The starting design was a 64-residue minibinder that lay against a bacterial Roadblock/LAMTOR2 domain-containing protein, with a helix and a strand doing most of the work. All structures and binding effects here were predicted computationally, and none was measured.

Target: MYDTEQLNAIDNAILEHLIGAGIDHVIFMDLSGNAIAKHSNGKTDLDATSFAALAAGNFAAVDAMARLVGESEFSLLFHKGEKLSIHFSKVTEDTLLISMFGKNISLGLVRLKVAETIEEINRVLS

Starting binder: SSEEAARRWLAKKVGKAVIALARALVELGKADRENETVDVDLEFKNGNKLRITINVATATVRVH

In silico complex, binder last:
Amino acid sequence: MYDTEQLNAIDNAILEHLIGAGIDHVIFMDLSGNAIAKHSNGKTDLDATSFAALAAGNFAAVDAMARLVGESEFSLLFHKGEKLSIHFSKVTEDTLLISMFGKNISLGLVRLKVAETIEEINRVLS
Amino acid sequence: SSEEAARRWLAKKVGKAVIALARALVELGKADRENETVDVDLEFKNGNKLRITINVATATVRVH
């Protein structure tokens, strides 16, 4: 359960570090697909609720299959499309940060900005 | 080897599990359906990596 101060700090971190860097959509969610925070720059018409559910199911399936073969926990899951890409990262044991971006920003910069955001979120939640 | 077989199994199962998201990504980007591939990169905490290419039109998976 997140209080108002935590939610505001999470919203501000996402807006400053991710949306401000040119990432198009960001969803911070639990592993069941319930969005805790969601932000957009308005460039893509995304049904965030439906997308969050699909992303959560995707992550859960990949994670479960990795465990079956004895792989360690994920640190990165990245989908690269021709026009849009999606970066998935664990934030806590039970939450994910999903970043959708186009060709205007490199994966390297996205990874840096996501790491900064995750660090700040975990600081807020500590 | 058993390690090689496990890696191949994982890559195939991951690819099949994420086809719906890969298709959603193509549709959201309004990409030409003739350019219907999505690359999927996985990194694990131990440093191991896996790279998969999904052909969205044929729903097939290629492991790298």

The binder's first helix ran across a largely hydrophobic surface, with Leu10 against target Met65, Ala66 and Val69, and Leu21 and Leu25 reaching the target's sheet. Its first strand paired with that sheet through backbone hydrogen bonds from Asp39, Asp41 and Glu43, and the following loop met target Ser72 and Glu73. Below, residues are the binder's unless marked as the target's, and the template is the best design at that point.

The first design combined Ala20 to Glu with Glu43 to Lys, for no predicted effect on binding. Helix position 20 only grazed target Leu54 either way. Lys43 traded a salt bridge with target Arg111 for a nearby like charge, but still paired with the backbone of target Ser75 and Leu76, which may have mattered more. The template stayed unchanged.

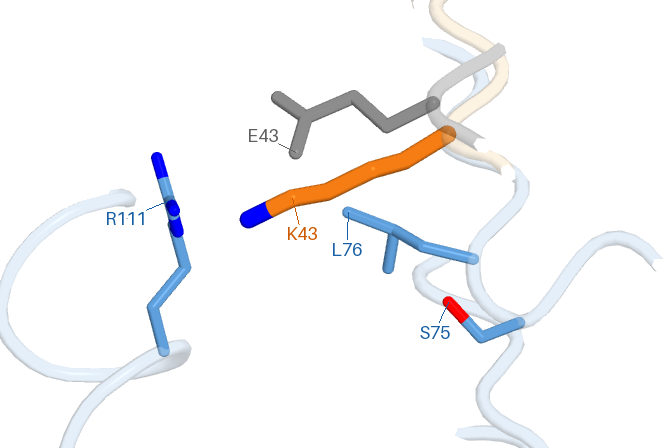
Glu43 to Lys beside target Ser75, Leu76 and Arg111, with the old side chain gray, the new one orange and target residues blue. Each close-up shows one of several predicted models, with close polar atoms joined by dashes; the text follows the consensus of the predictions, so the two can differ.

The way I read the prediction, Arg33 to Ser with Asp39 to Glu was a non-event for binding. Loop position 33 had no lasting contact before or after, and position 39 held target Lys80 through its backbone, which either acid could supply. Neither mutation was kept.

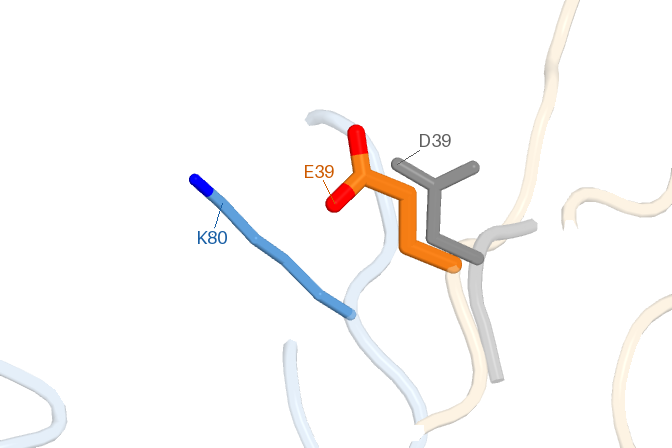
Asp39 to Glu beside target Lys80.

The thing to know about Asp39 to Glu with Leu42 to Val is that it left the modelled interaction about the same. The backbone bond to target Lys80 persisted, and the smaller valine, a residue well suited to strands, still rested on target Phe74 and Leu77. The starting design remained the template.

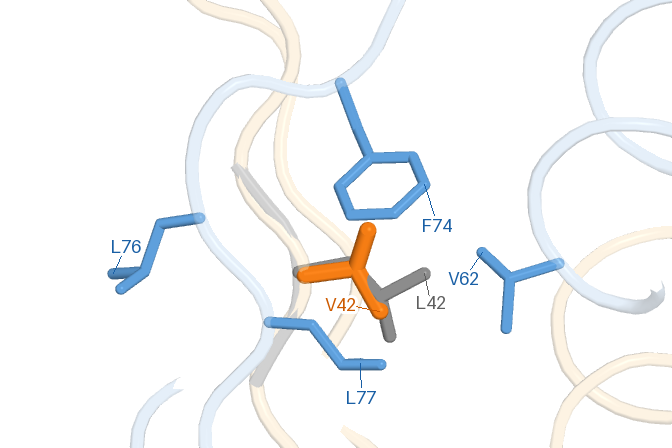
Leu42 to Val among target Val62, Phe74, Leu76 and Leu77.

My guess from the prediction is that Glu43 to Gly with Phe44 to Gly greatly weakened binding. Glu43 had contacted target Leu76 and Arg111, and Phe44 had leaned on target Glu71 and Phe74. The variant could not be placed reliably and was dropped. Adjacent glycines plausibly both removed packing and loosened the strand.

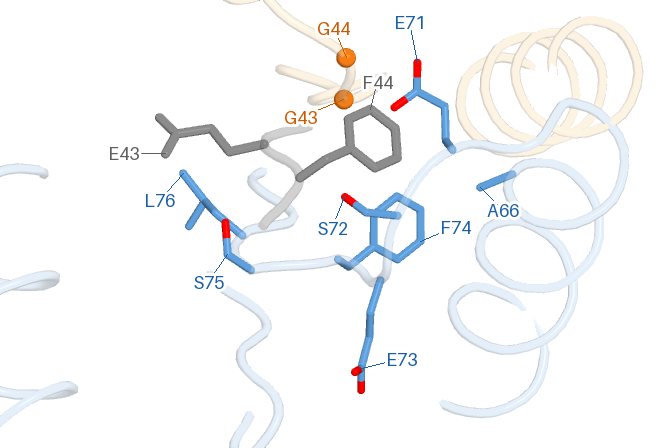
Glu43 to Gly and Phe44 to Gly, overlaid on the earlier pose near target Ala66 and Glu71 through Leu76.

According to the prediction, Glu36 to Pro made the binder better at holding the target. Neither residue at this loop position made steady contact. Elsewhere, Arg33 gained packing on target Glu82, while Ala6 and Ala17 lost theirs on target Val69 and Met65, respectively. The contacts don't explain the gain, though proline may have stiffened the loop before the strand. This became the template.

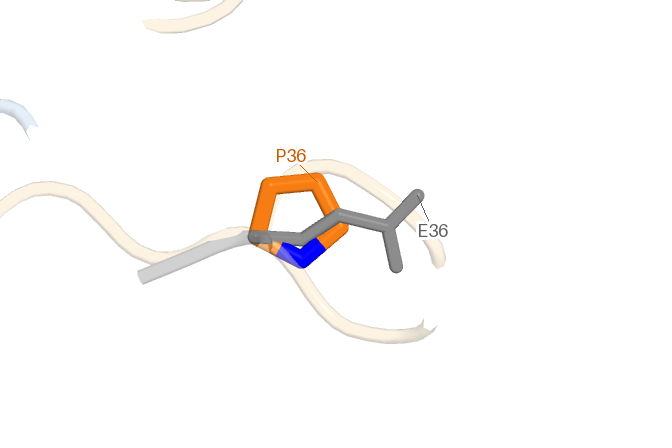
Glu36 to Pro, with no target residue close enough to draw.

The design carrying Leu25 to Lys and Asn48 to Tyr was predicted to associate far less readily than the template. Leu25 had nestled against target His79, Leu84, Ser85 and Ile86, while Asn48, on the second strand, had hydrogen-bonded to target Glu71. No trustworthy pose emerged, and the pair was discarded. Either a charge in that largely nonpolar patch or a bulky ring at 48 could have been responsible.

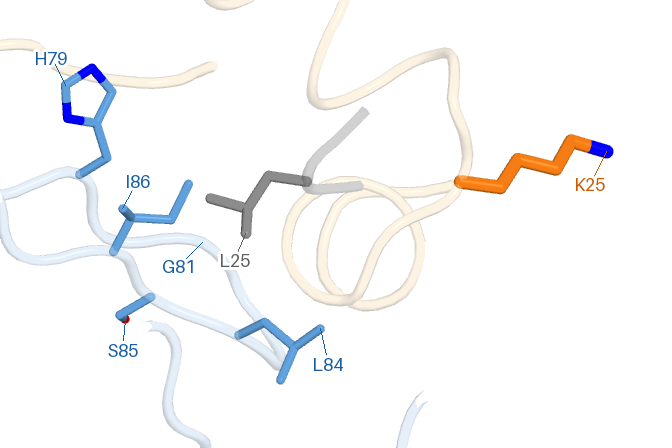
Leu25 to Lys, overlaid on the earlier pose near target His79, Leu84, Ser85 and Ile86.

For Leu42 to Tyr, the computed verdict was unfavorable. In this template, leucine touched target Val62, Phe74 and Leu77. Tyrosine lost the contact with target Phe74, and neighboring Asp41 stopped packing on target Phe78. The large, polar-tipped ring probably fitted poorly beside the paired strands, and it was not kept.

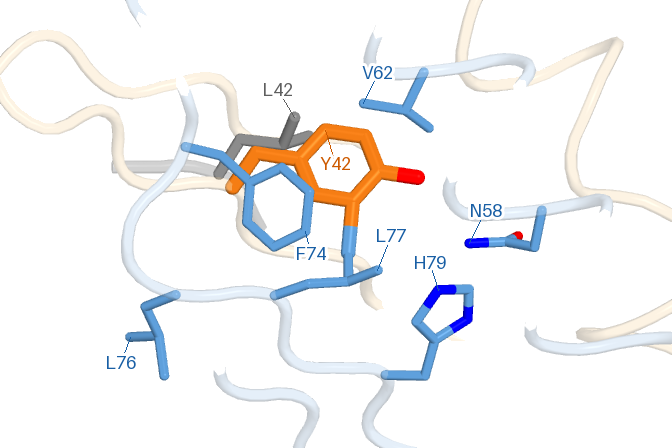
Leu42 to Tyr among target Val62, Phe74, Leu77 and His79.

As I see it, Phe44 to Ile was a loss for predicted binding. Phenylalanine had reached target Ala66, Glu71 and Phe74, whereas isoleucine reached only the glutamate. The Glu43 salt bridge to target Arg111 and the Asn48 hydrogen bond to target Glu71 also disappeared, suggesting that the ring helped seat this end of the strand. Phe44 stayed.

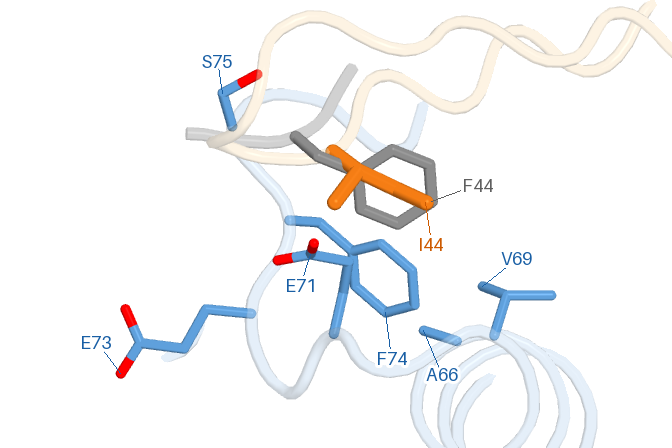
Phe44 to Ile near target Ala66, Glu71 and Phe74.

The main point about Leu21 to Ser is that it strengthened the modelled interaction. From the helix, leucine had contacted target Phe51, Leu54, Asn58, His79, Ile86 and Phe88. Serine kept only the packing on target Phe51, but hydrogen-bonded to target Asn58 and His79. Satisfying those polar groups in an otherwise greasy pocket apparently outweighed the lost contact. Ser21 joined Pro36 in the template.

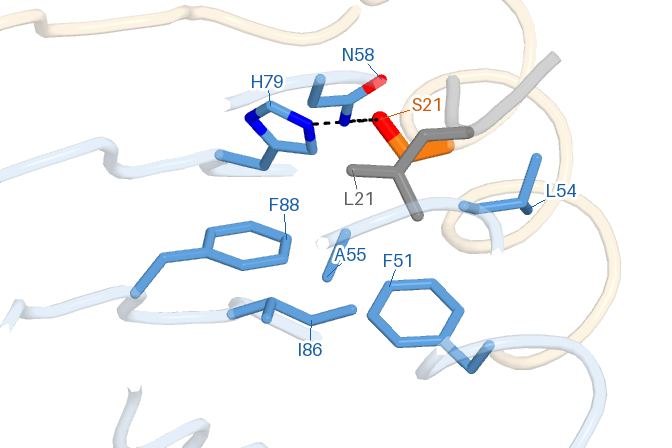
Leu21 to Ser among target Phe51, Asn58, His79 and Phe88.

Going by the model, my guess is that Ala20 to Val sharply weakened binding. Alanine had only brushed target Leu54 and valine packed against it, so the contacts alone don't explain the loss. Since glutamate had been tolerated here in an earlier pair, I suspect valine's branching near the backbone, which helices dislike, more than its size. Ala20 was retained.

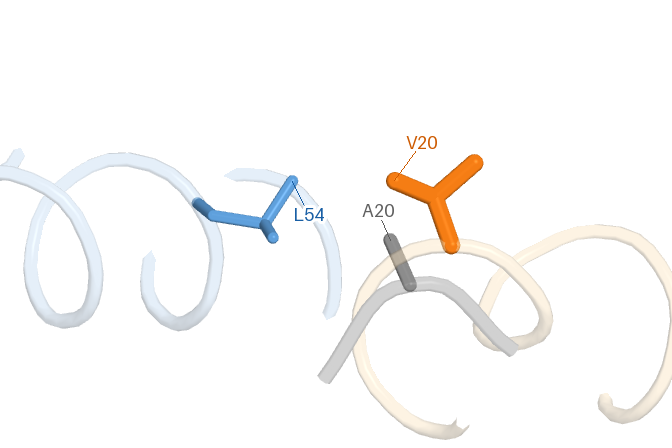
Ala20 to Val beside target Leu54.

The prediction had Leu42 to Val with Asn46 to Ser making the binder better at holding the target. Val42 gave up leucine's packing on target Val62 and Phe74 for only glancing contacts. In the loop, Ser46 kept the hydrogen bonds to target Ser72 and added one to target Glu71, against which Asn48 now packed. That bond is a tempting explanation, since Val42 had appeared in a neutral pair, but neither mutation was tested alone. Both entered the template.

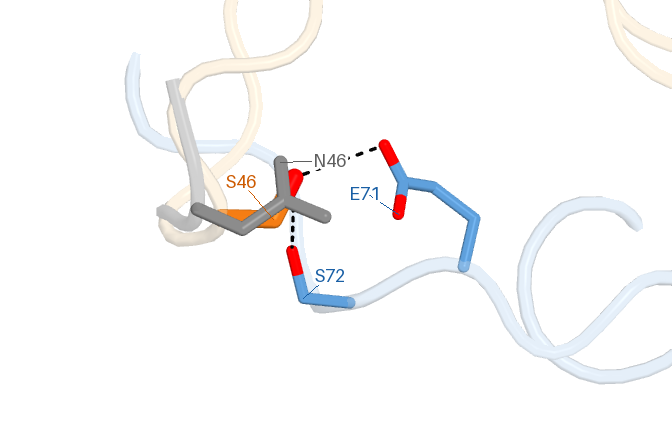
Asn46 to Ser beside target Glu71 and Ser72.

With Ser21 to Leu and Leu28 to Asp, the binder was expected to associate far less readily than the template. Leu21 replaced the hydrogen bonds to target Asn58 and His79 with packing. Farther along the helix, Leu28 had rested on target Leu46, but aspartate only skimmed target Leu46 and Leu84, poor company for a charge. Both mutations may have contributed, and neither was kept.

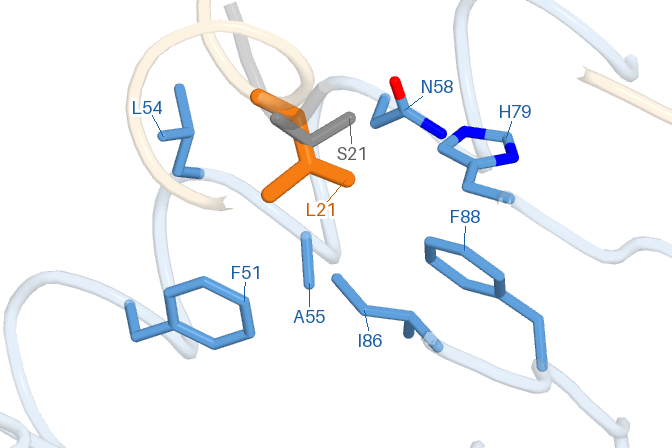
Ser21 to Leu among target Phe51, Leu54, Asn58 and His79.

Leu28 to Lys with Glu43 to Met came out strongly unfavorable in the prediction. Lys28 made only faint contact with target Asp45, Leu46 and Leu84, in place of leucine's hydrophobic packing. Met43 preserved the strand pairing but lost the salt bridge to target Arg111. I suspect position 28, because an earlier design had lost that bridge without evident cost. The template was unchanged.

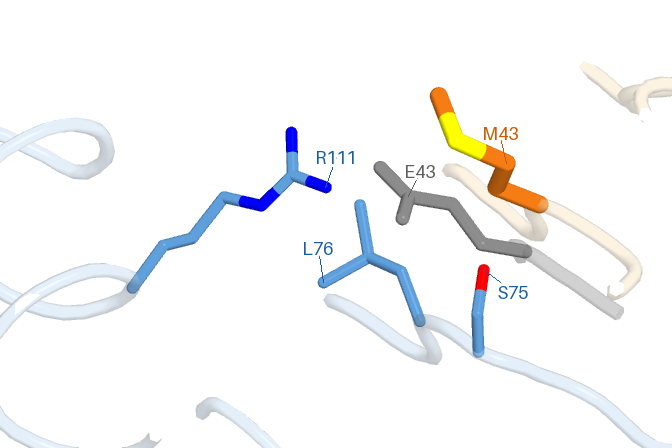
Glu43 to Met beside target Ser75, Leu76 and Arg111.

The way I see it, Ala24 to Ile with Asp41 to Met was a large loss for computed binding. Ala24 had sat against target Phe51, and Asp41 had paired with the backbone of target Phe78. The variant found no dependable placement and was set aside. Isoleucine may have crowded the helix face, but the two effects could not be separated.

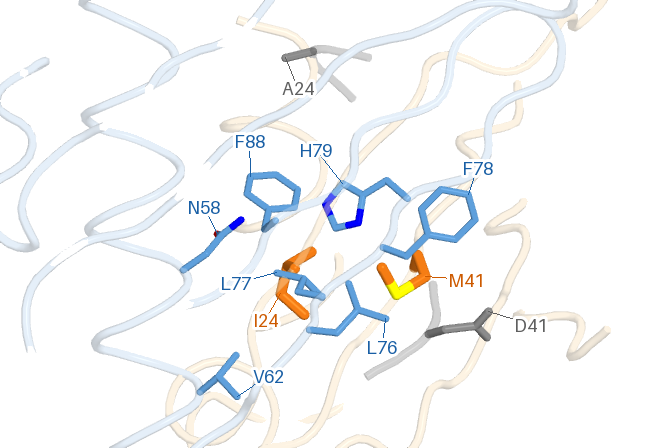
Ala24 to Ile and Asp41 to Met, overlaid on the earlier pose near target Asn58, Phe78, His79 and Phe88.

The thing to know about Ser21 to Leu on its own is that it weakened the predicted interaction. Leucine again filled the pocket around target Phe51, Ile86 and Phe88, at the cost of the hydrogen bonds to target Asn58 and His79, and Ala6 and Trp9 lost touch with target Val69. The drop was smaller than when Asp28 came with it, implying that the aspartate had done harm of its own. Ser21 stayed.

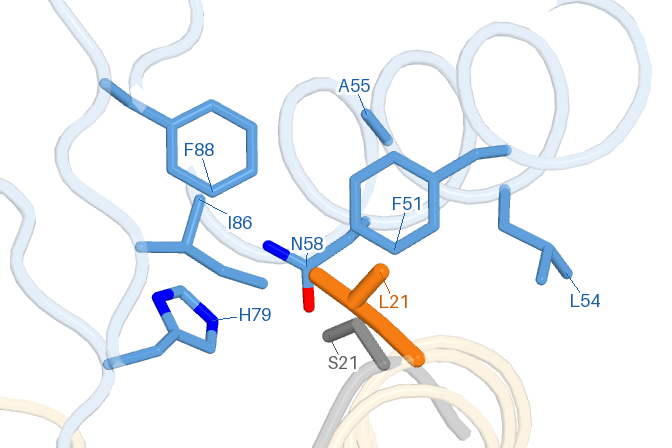
Ser21 to Leu near target Asn58, His79, Ile86 and Phe88.

My reading of the model is that Glu43 to Leu left binding about unchanged. Leucine lost the salt bridge to target Arg111 but kept the packing on target Leu76 and the backbone bonds. That again suggested a dispensable bridge, and made Lys28 the likelier culprit in the pair with Met43. The mutation was not adopted.

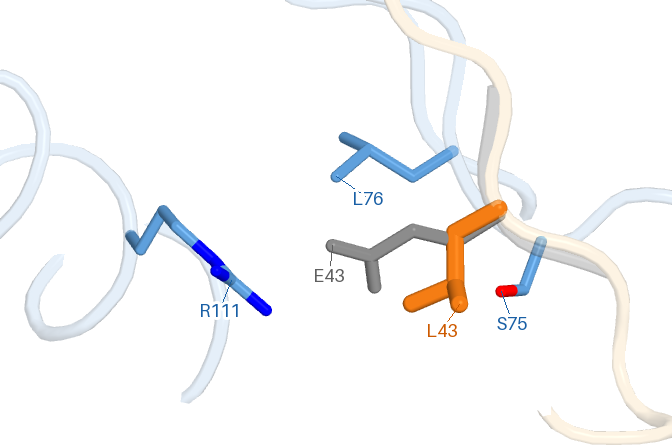
Glu43 to Leu beside target Ser75, Leu76 and Arg111.

The best design overall carried Leu21 to Ser, Glu36 to Pro, Leu42 to Val and Asn46 to Ser. It was predicted to bind far better than the start, with a confidently modelled interface.

Final binder: SSEEAARRWLAKKVGKAVIASARALVELGKADRENPTVDVDVEFKSGNKLRITINVATATVRVH

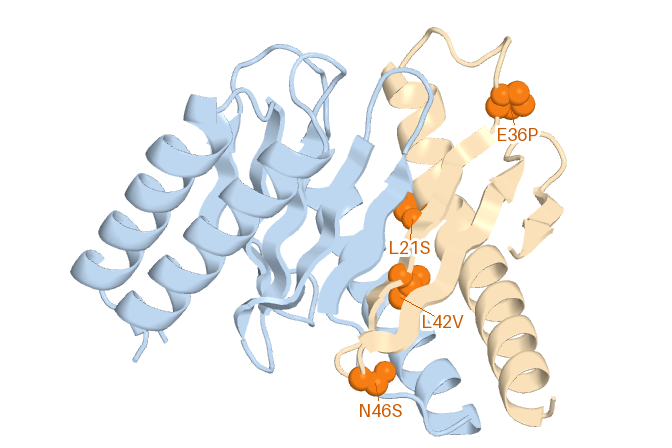
The final complex, with the target pale blue, the binder pale orange and side chains that differ from the start as orange spheres.

For this target, the predictions favored a helix with nonpolar side chains at Leu10, Leu25 and Leu28, and a small hydrogen-bonding residue at 21 facing target Asn58 and His79. Alongside it, they favored backbone pairing through positions 39, 41 and 43, with some side-chain freedom at 39 and 43, a modest aliphatic residue at 42 and an aromatic ring at 44. In the loops, they preferred proline at 36 and, together with Val42, serine at 46 near target Glu71 and Ser72. They argued against valine at 20, tyrosine at 42, isoleucine at 44 and probably any charge at 28. On the weaker evidence of paired mutations, I would also avoid lysine at 25, extra bulk at 24 or 48, methionine at 41 and glycines in the pairing strand.